Q: The target is a winged helix-turn-helix transcriptional regulator from Eubacteriales.

Target sequence: MTNNLPECPVEIALLMIGEKWKFLILRELIRSHGKALRFSELKSGINNISDKMLSKNLKIMENAGLISRRVFAQVPPKVEYSLTELGTTLTPVLRSLFEWGTMYKQYVENKNEKENENE

Starting nanobody, numbered sequentially along the chain: QVQLVESGGGSVQAGGSLRLSCAASGVTFGLVAEGWFRQAPGKQREFVAAILVSNLATYYADSVKGRFTITRDNAKNTMYLQMDSLKPEDTAVYYCNAYRDINDFELKKYWGQGTQVTVSS

Backbone model:
Amino acid sequence: MTNNLPECPVEIALLMIGEKWKFLILRELIRSHGKALRFSELKSGINNISDKMLSKNLKIMENAGLISRRVFAQVPPKVEYSLTELGTTLTPVLRSLFEWGTMYKQYVENKNEKENENE
Amino acid sequence: QVQLVESGGGSVQAGGSLRLSCAASGVTFGLVAEGWFRQAPGKQREFVAAILVSNLATYYADSVKGRFTITRDNAKNTMYLQMDSLKPEDTAVYYCNAYRDINDFELKKYWGQGTQVTVSS
């Protein structure tokens, strides 16, 4: 995983989280507040992800040391995923992306907005 | 619950200034971004300016850049829009809005009720 890393640290970060699927997987694991999640739980939290795409990204993220995969020997086998200590250090990075995206959403929000936000 | 209350609207001659305020109440955490929008009669609502709560970074529509300044007092949960060199085309109802993170990357959007700004020639 660490072989052939780009020299620029921003490029390194983009390799880890620069696809929306990896970000959305991290988001679901952060929202679980330390609870490990099964494959089906991750899939249900991520709109329109295929089994193939979820499995591919989980493998990449596990090999990168961002998540851990645990198999319980039972019938049927139980497999769970959780953030590693390294993976949790991505939370402030995701927070910054979220904040910028929110400002951008404000910038593009206008004429076609039909949501009713009566709070 | 969360409420946004605009104030400071009114009537002014072209070339004048107004300062709008948007006070956020019912919220102690989770405000992410705030902004100002305006809607003139018969036109669509348009973006004016935005500010990030965490670092006060700002962004402006081209039509107001250099004339309007958005600021925020994080201690008071109050956002301001200083409007200088006002023109008749700035006449509109001005709305503040806010986005709040209500649950680890889950946005909720809030709008104020609007305040009228009228710029006469």

A: All structures and outcomes here are computed predictions, untested by experiment.

Q: The first variant is V32Y+Y59G. The binder's Val32, in CDR1, rests against the target's Glu99 and Thr102, and its Tyr59, in CDR2, against target Tyr107. Hypothetically, would this make binding worse or better?

A: Far worse, by prediction, so the starting design stays as the baseline. No reliable bound arrangement emerges. Tyrosine may crowd the target helix, and glycine removes a contacting side chain, but the two effects can't be separated.

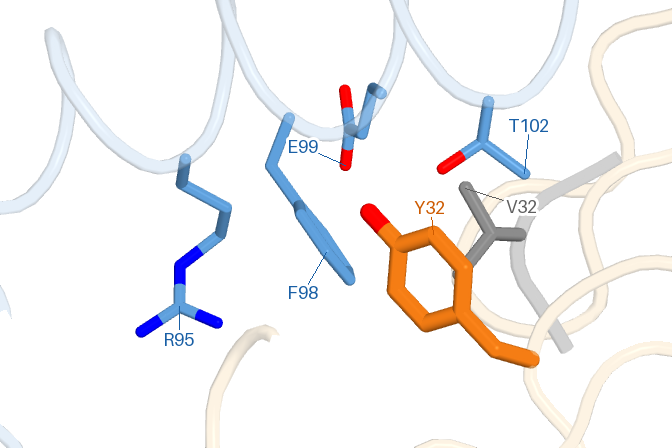
V32Y near target Glu99 and Thr102, with the old side chain gray, the new one orange and target residues blue. In every panel, a dashed line is a polar contact in that particular model; a bond that most other predictions lack is treated as absent in the text.

Q: In A57G+Y110R, the binder's Ala57 in CDR2 only grazes target Met103, while its Tyr110 in CDR3 lies against target Glu119. Does this pair loosen the hold on the target?

A: No, the predicted hold is about the same, and the baseline stands. Gly57 still grazes Met103, Arg110 finds no lasting partner, and binder Trp111 gains contact with target Glu109. The tyrosine's contact with the target's tail seems dispensable.

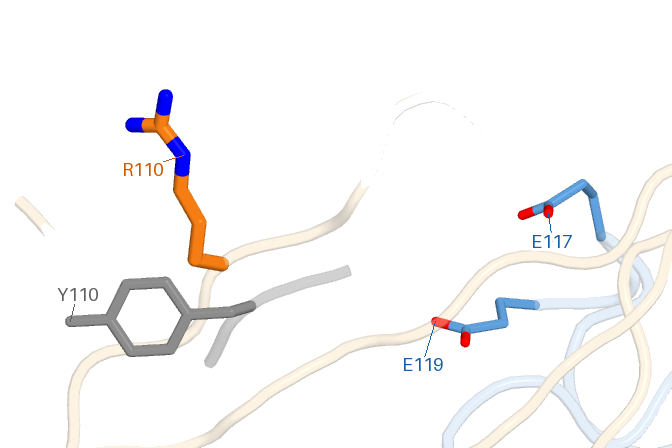
Y110R, shown with target Glu117 and Glu119.

Q: The binder's Ile51 in CDR2 hardly reaches target Met103. Its Lys109 in CDR3 forms salt bridges with target Glu109 and Glu115 and touches Glu117. What is the net effect of I51W+K109Y?

A: A net loss in predicted binding, so neither edit is kept. The binder's placement is too uncertain to describe contacts. Losing a positive charge beside this acidic stretch could be responsible, as could forcing a bulky tryptophan into CDR2.

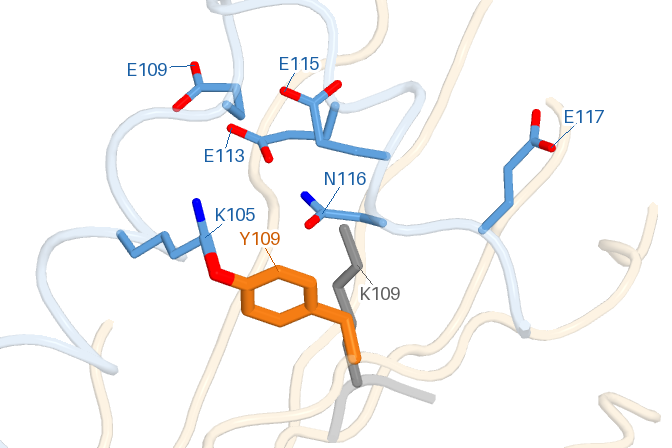
K109Y, shown with target Glu109, Glu115 and Glu117.

Q: In CDR3, Asn97 hydrogen-bonds to target Gln106, and Phe105 sits among target Arg27, Ile30, Leu94, Arg95 and Phe98. Does N97D+F105L give better affinity than the baseline?

A: No, predicted affinity is poorer, and the pair is dropped. Asp97 keeps the hydrogen bond. Leu105 reaches target Phe23 but loses Ile30 and Leu94, and binder Asp104 loses its salt bridge to Arg95. Leucine may fill this pocket less well than an aromatic ring, though the new charge at 97 could also cost something.

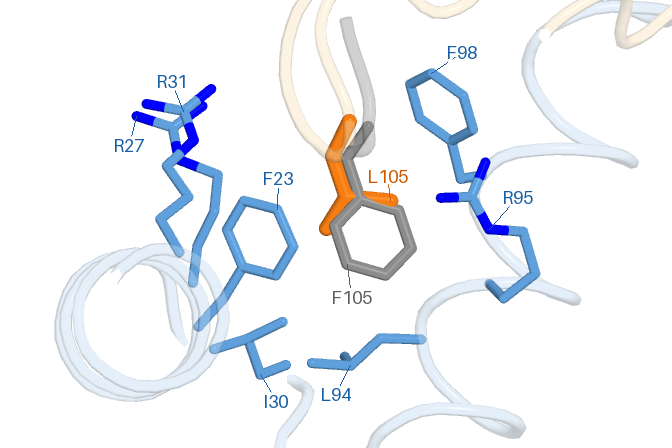
F105L, shown with target Phe23, Arg27, Ile30, Leu94, Arg95 and Phe98.

Q: Assume E34W+L107I is introduced. Glu34 in CDR1 has a backbone hydrogen bond with target Gln106, and Leu107 in CDR3 leans on target Phe98 and Thr102. Is binding predicted to drop?

A: No, it's predicted to stay about level, leaving the baseline unchanged. Trp34 only brushes Gln106, while Ile107 keeps both of leucine's partners and adds target Lys105. Either branched hydrophobic side chain appears to suit this helix face.

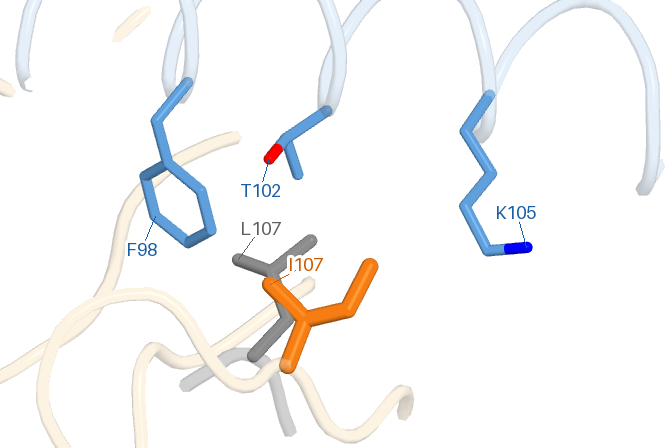
L107I, shown with target Phe98, Thr102 and Lys105.

Q: CDR3's Tyr99 lies along target Thr102, Lys105 and Gln106 and hydrogen-bonds to Glu109. Asn103, in the same binder loop, skims target Arg31 and His33. What's the likely effect of Y99F+N103I?

A: A large predicted loss in binding, so the baseline stays. The complex can't be modelled with confidence. Phenylalanine lacks the hydroxyl that bonds to Glu109, and isoleucine puts a hydrophobic group beside polar residues. Either might matter.

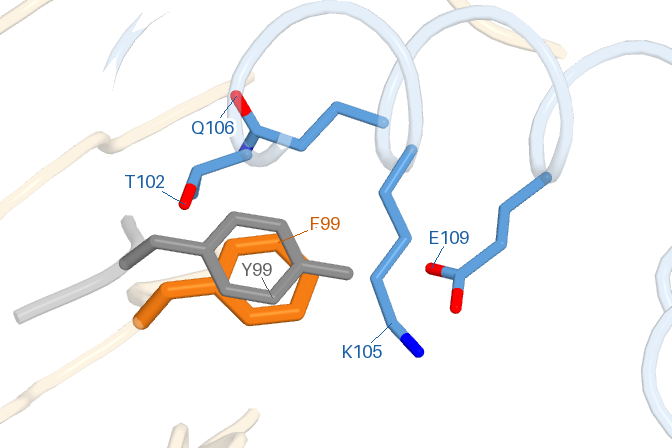
Y99F, shown with target Thr102, Lys105, Gln106 and Glu109.

Q: N103D+D104L changes that lightly engaged Asn103 along with its neighbor Asp104, which has a backbone hydrogen bond with target Arg31, a hydrogen bond to His33 and a salt bridge to Arg95. Would binding be worse or better?

A: Far worse in the prediction, and both edits are discarded. There is no dependable pose to inspect. Leucine can't reproduce aspartate's polar side-chain interactions, and moving the acid one position earlier apparently doesn't compensate.

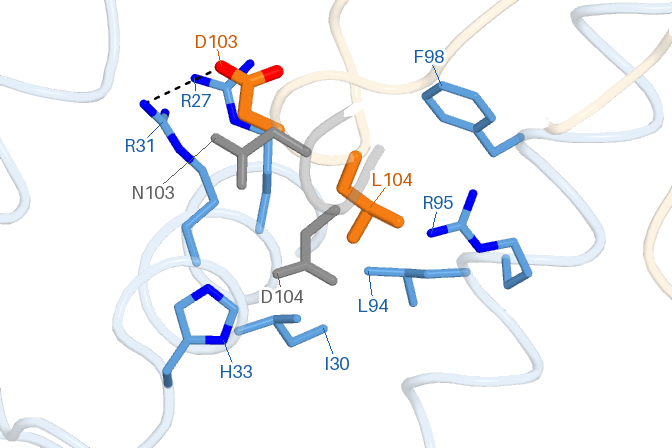
N103D+D104L, shown with target Arg31, His33 and Arg95.

Q: E34M+K109R replaces binder Glu34, bonded to target Gln106, and binder Lys109, paired with target Glu109 and Glu115. Does it reduce how well the binder holds on?

A: No, the modelled hold is essentially unaffected, and the baseline is retained. Met34 makes only slight contact with Gln106, and Arg109 bridges to Glu109 alone. Binder Asp104 also loses its bridge to target Arg95. A positive charge facing Glu109 may be all that position 109 needs.

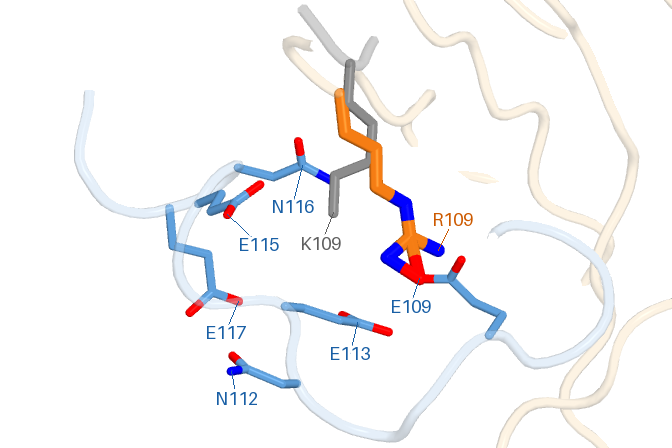
K109R, shown with target Glu109, Glu115 and Glu117.

Q: Ser54 in CDR2 hydrogen-bonds to target Glu99, while binder Tyr99 covers target Thr102, Lys105 and Gln106 and bonds to Glu109. What is the net effect of S54Y+Y99S?

A: A large net loss in computed binding, so this variant is set aside. It yields no trustworthy pose. Plausibly, tyrosine is too big for the space at 54, serine too small to cover the helix from 99, or both.

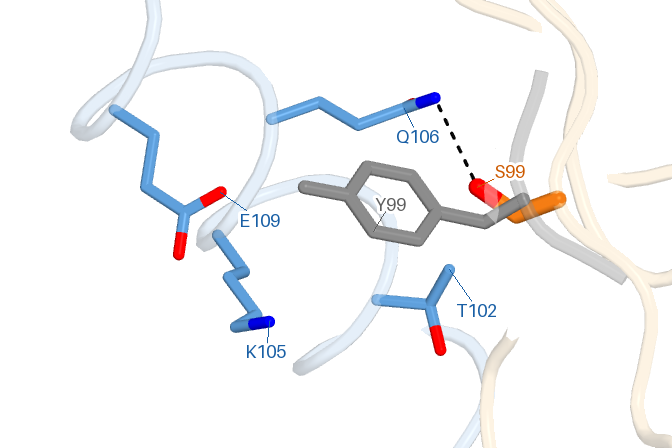
Y99S, shown with target Thr102, Lys105, Gln106 and Glu109.

Q: N103R+D104E returns to binder Asn103, which skims target Arg31 and His33, and binder Asp104, which bonds to both and to Arg95. Does it give better affinity than the baseline?

A: Yes, predicted affinity is better, and this becomes the baseline. Arg103 lies against Arg31 and forms a backbone hydrogen bond with it, despite their like charges. Glu104 keeps the Arg31 and His33 bonds and touches target Ile30, but lacks the Arg95 bridge. The longer side chains may fit this edge of the site more closely, though neither can be credited alone.

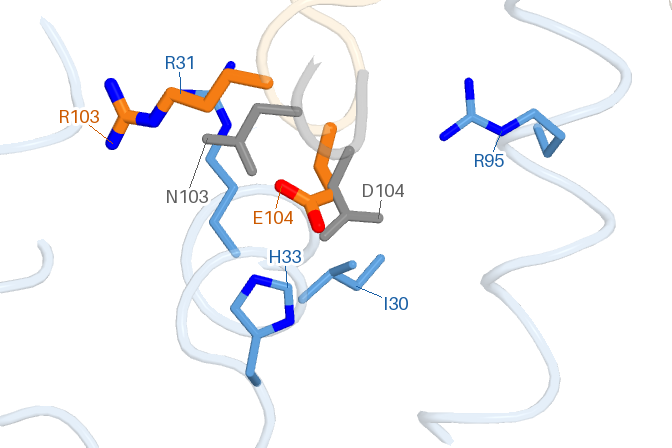
N103R+D104E, shown with target Ile30, Arg31, His33 and Arg95.

Q: Assume Y59I+F105A is added to that baseline. Binder Tyr59 now touches target Met103 and Tyr107, and binder Phe105 fills the pocket of target Arg27, Ile30, Leu94, Arg95 and Phe98. Is binding predicted to drop?

A: Yes, it's predicted to drop steeply, so the edits aren't kept. Ile59 preserves both contacts, but Ala105 reaches only Phe98, and binder Arg103 and Glu106 lose their bonds to target Arg31. Emptying the pocket is the likelier cause, and may unsettle the surrounding loop.

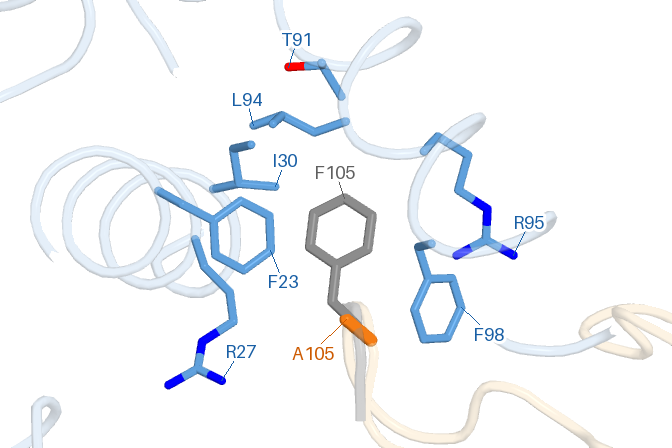
F105A, shown with target Arg27, Ile30, Leu94, Arg95 and Phe98.

Q: R103N+F105M restores asparagine where the binder meets target Arg31 and puts methionine in place of that same pocket phenylalanine. What's the likely effect?

A: A predicted loss in binding, so the baseline holds. Asn103 keeps the backbone bond but no longer lies against Arg31. Met105 retains the pocket contacts except target Arg95, which now bridges to binder Glu104. A flexible chain may be an imperfect substitute for the ring, and losing arginine's packing could contribute.

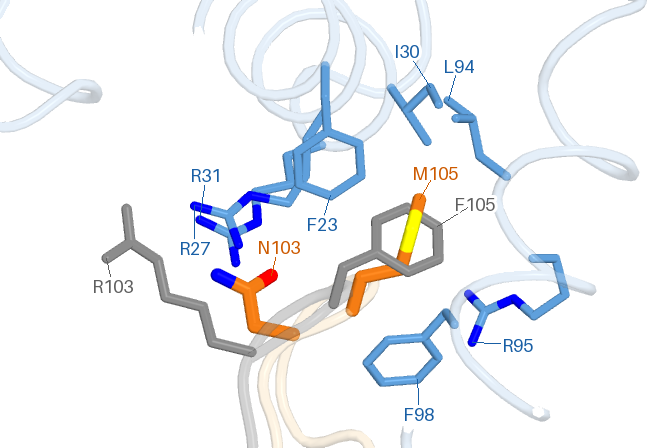
R103N+F105M, shown with target Arg27, Ile30, Arg31, Leu94, Arg95 and Phe98.

Q: In Y59K+D101E, binder Tyr59 starts against target Met103 and Tyr107, while CDR3's Asp101 bridges to target Arg95 and touches Phe98. Hypothetically, is binding worse or better?

A: Neither, by prediction, and the baseline carries on. Glu101 keeps both interactions, suggesting that either acid serves. Lys59 loses Met103 but still meets Tyr107, perhaps through its hydrocarbon stem. Elsewhere, binder Arg103 loses its backbone bond, while binder Phe105 gains target Phe23.

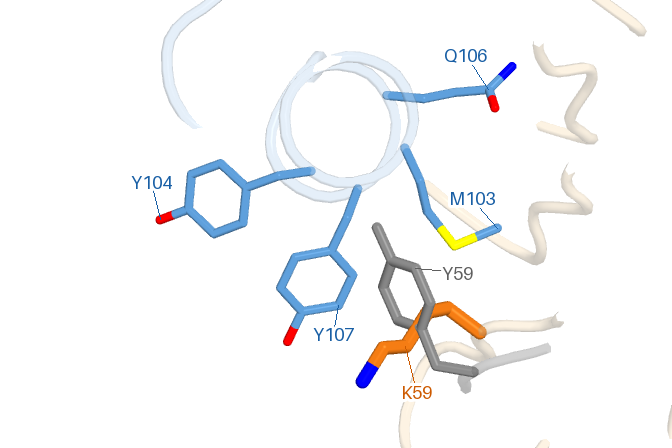
Y59K, shown with target Met103 and Tyr107.

Q: CDR3's Arg103 lies against target Arg31 with a backbone hydrogen bond, and binder Glu106 forms a salt bridge with the same residue. Does R103P+E106I weaken the hold?

A: Yes, the predicted hold is greatly reduced, and the pair is rejected. Pro103 has no persistent target contact, and Ile106 touches Arg31 without being able to pair with its charge. Losing both polar links probably matters, and proline may also distort the loop.

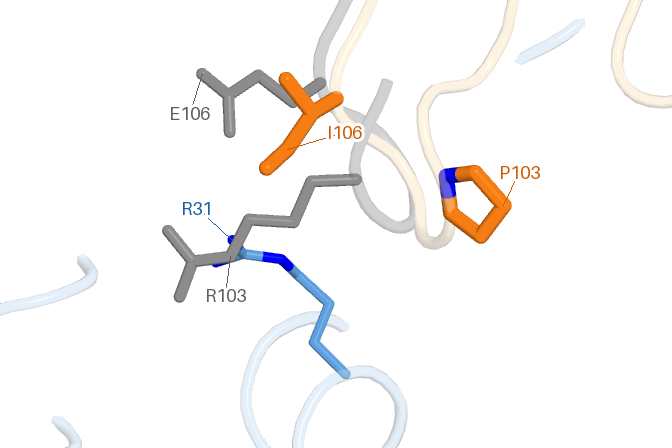
R103P+E106I, shown with target Arg31.

Q: Y99K+E106D replaces binder Tyr99, which meets target Thr102, Lys105, Gln106 and Glu109, and shortens the acid that bridges to target Arg31. What is the net effect?

A: A net loss in modelled binding, so neither edit goes forward. Lys99 keeps only Thr102 and Gln106, and Asp106 scarcely reaches Arg31. Binder Glu34 and Asn97 also lose their hydrogen bonds with Gln106. Both the ring's breadth and glutamate's reach may be useful here.

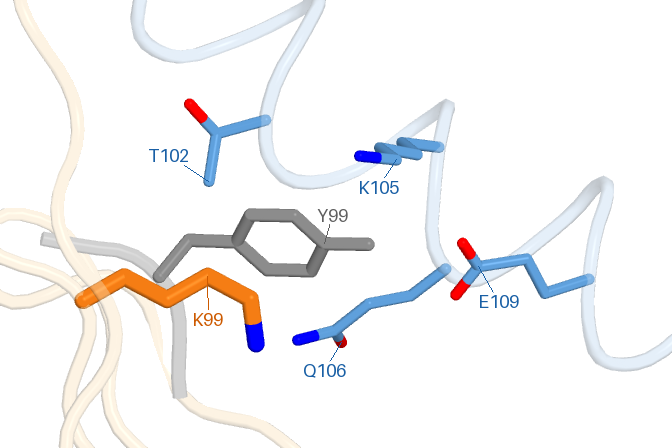
Y99K, shown with target Thr102, Lys105, Gln106 and Glu109.

Q: Leu52 in CDR2 rests on target Glu99 and Met103, and binder Arg103 on target Arg31. Does L52I+R103Y give better affinity than the baseline?

A: No, expected affinity is poorer, and the baseline remains. Ile52 keeps the same partners, and Tyr103 keeps the packing and backbone bond without the like-charge pairing. Binder Glu104 even gains a bridge to target Arg95. The contacts don't explain this loss.

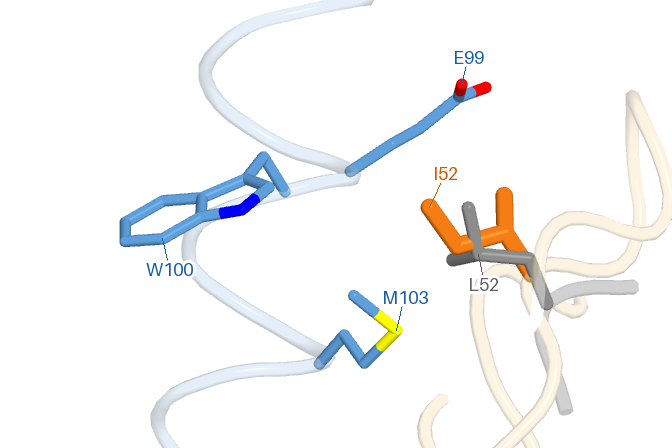
L52I, shown with target Glu99, Trp100 and Met103.

Q: Assume Y59L+N97Q is introduced. Binder Tyr59 contacts target Met103 and Tyr107, and binder Asn97 touches and hydrogen-bonds to target Gln106. Is binding predicted to drop?

A: No, it's predicted to rise, and both edits join the baseline. Leu59 keeps both partners, and Gln97 keeps the hydrogen bond. The binder's Ala50, Phe105 and Leu107 gain contact with target Met103, Phe23 and Lys105, respectively. The pair may let the binder seat more snugly, but their separate contributions are unknown.

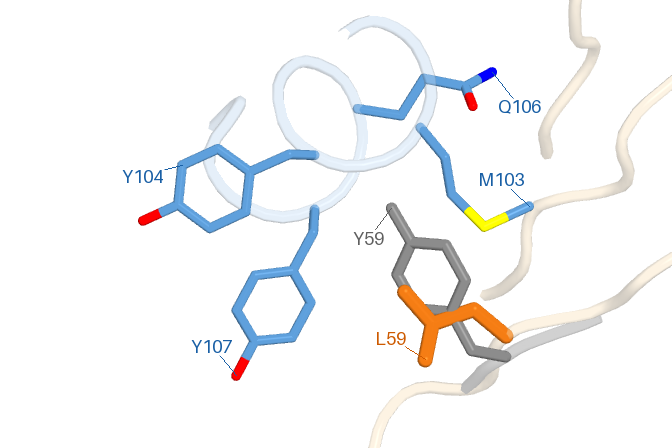
Y59L, shown with target Met103, Gln106 and Tyr107.

Q: Which design comes out best overall?

A: The one carrying Y59L+N97Q+N103R+D104E. It is predicted to bind far better than the start, with moderate confidence in the modelled interface.

Final sequence: QVQLVESGGGSVQAGGSLRLSCAASGVTFGLVAEGWFRQAPGKQREFVAAILVSNLATLYADSVKGRFTITRDNAKNTMYLQMDSLKPEDTAVYYCQAYRDIREFELKKYWGQGTQVTVSS

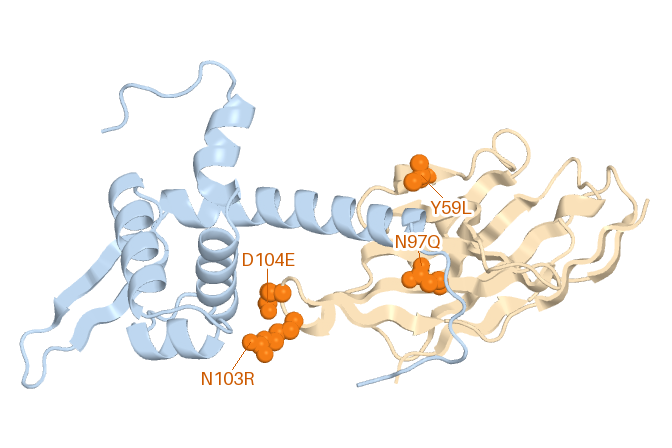
The whole final complex, with the target pale blue, the binder pale orange and side chains that differ from the start as orange spheres.

Q: What does this target want from a binder?

A: The predictions favor an aromatic anchor in CDR3, with Phe105 seated among target Phe23, Arg27, Leu94, Arg95 and Phe98. Around it they favor long polar side chains, with binder Arg103, Glu104 and Glu106 gathered at target Arg31 and Glu104 also bonding to His33. Either acid at binder position 101 can meet target Arg95.

Along the helix bearing target Phe98 through Tyr107, they favor the binder's broad Tyr99, compact Val32 and Ser54, leucines at 52 and 59, and leucine or isoleucine at 107. Binder Gln97 supplies a hydrogen bond to target Gln106, and lysine or arginine at 109 pairs with target Glu109. Binder positions 34, 57 and 110 look more tolerant.

The predictions argue against replacing the binder's Phe105 or Tyr99, putting bulky rings at 32, 51 or 54, swapping the acids at 104 or 106 for hydrophobic residues, and placing proline at 103. Because every variant pairs two edits, each of these preferences remains an inference.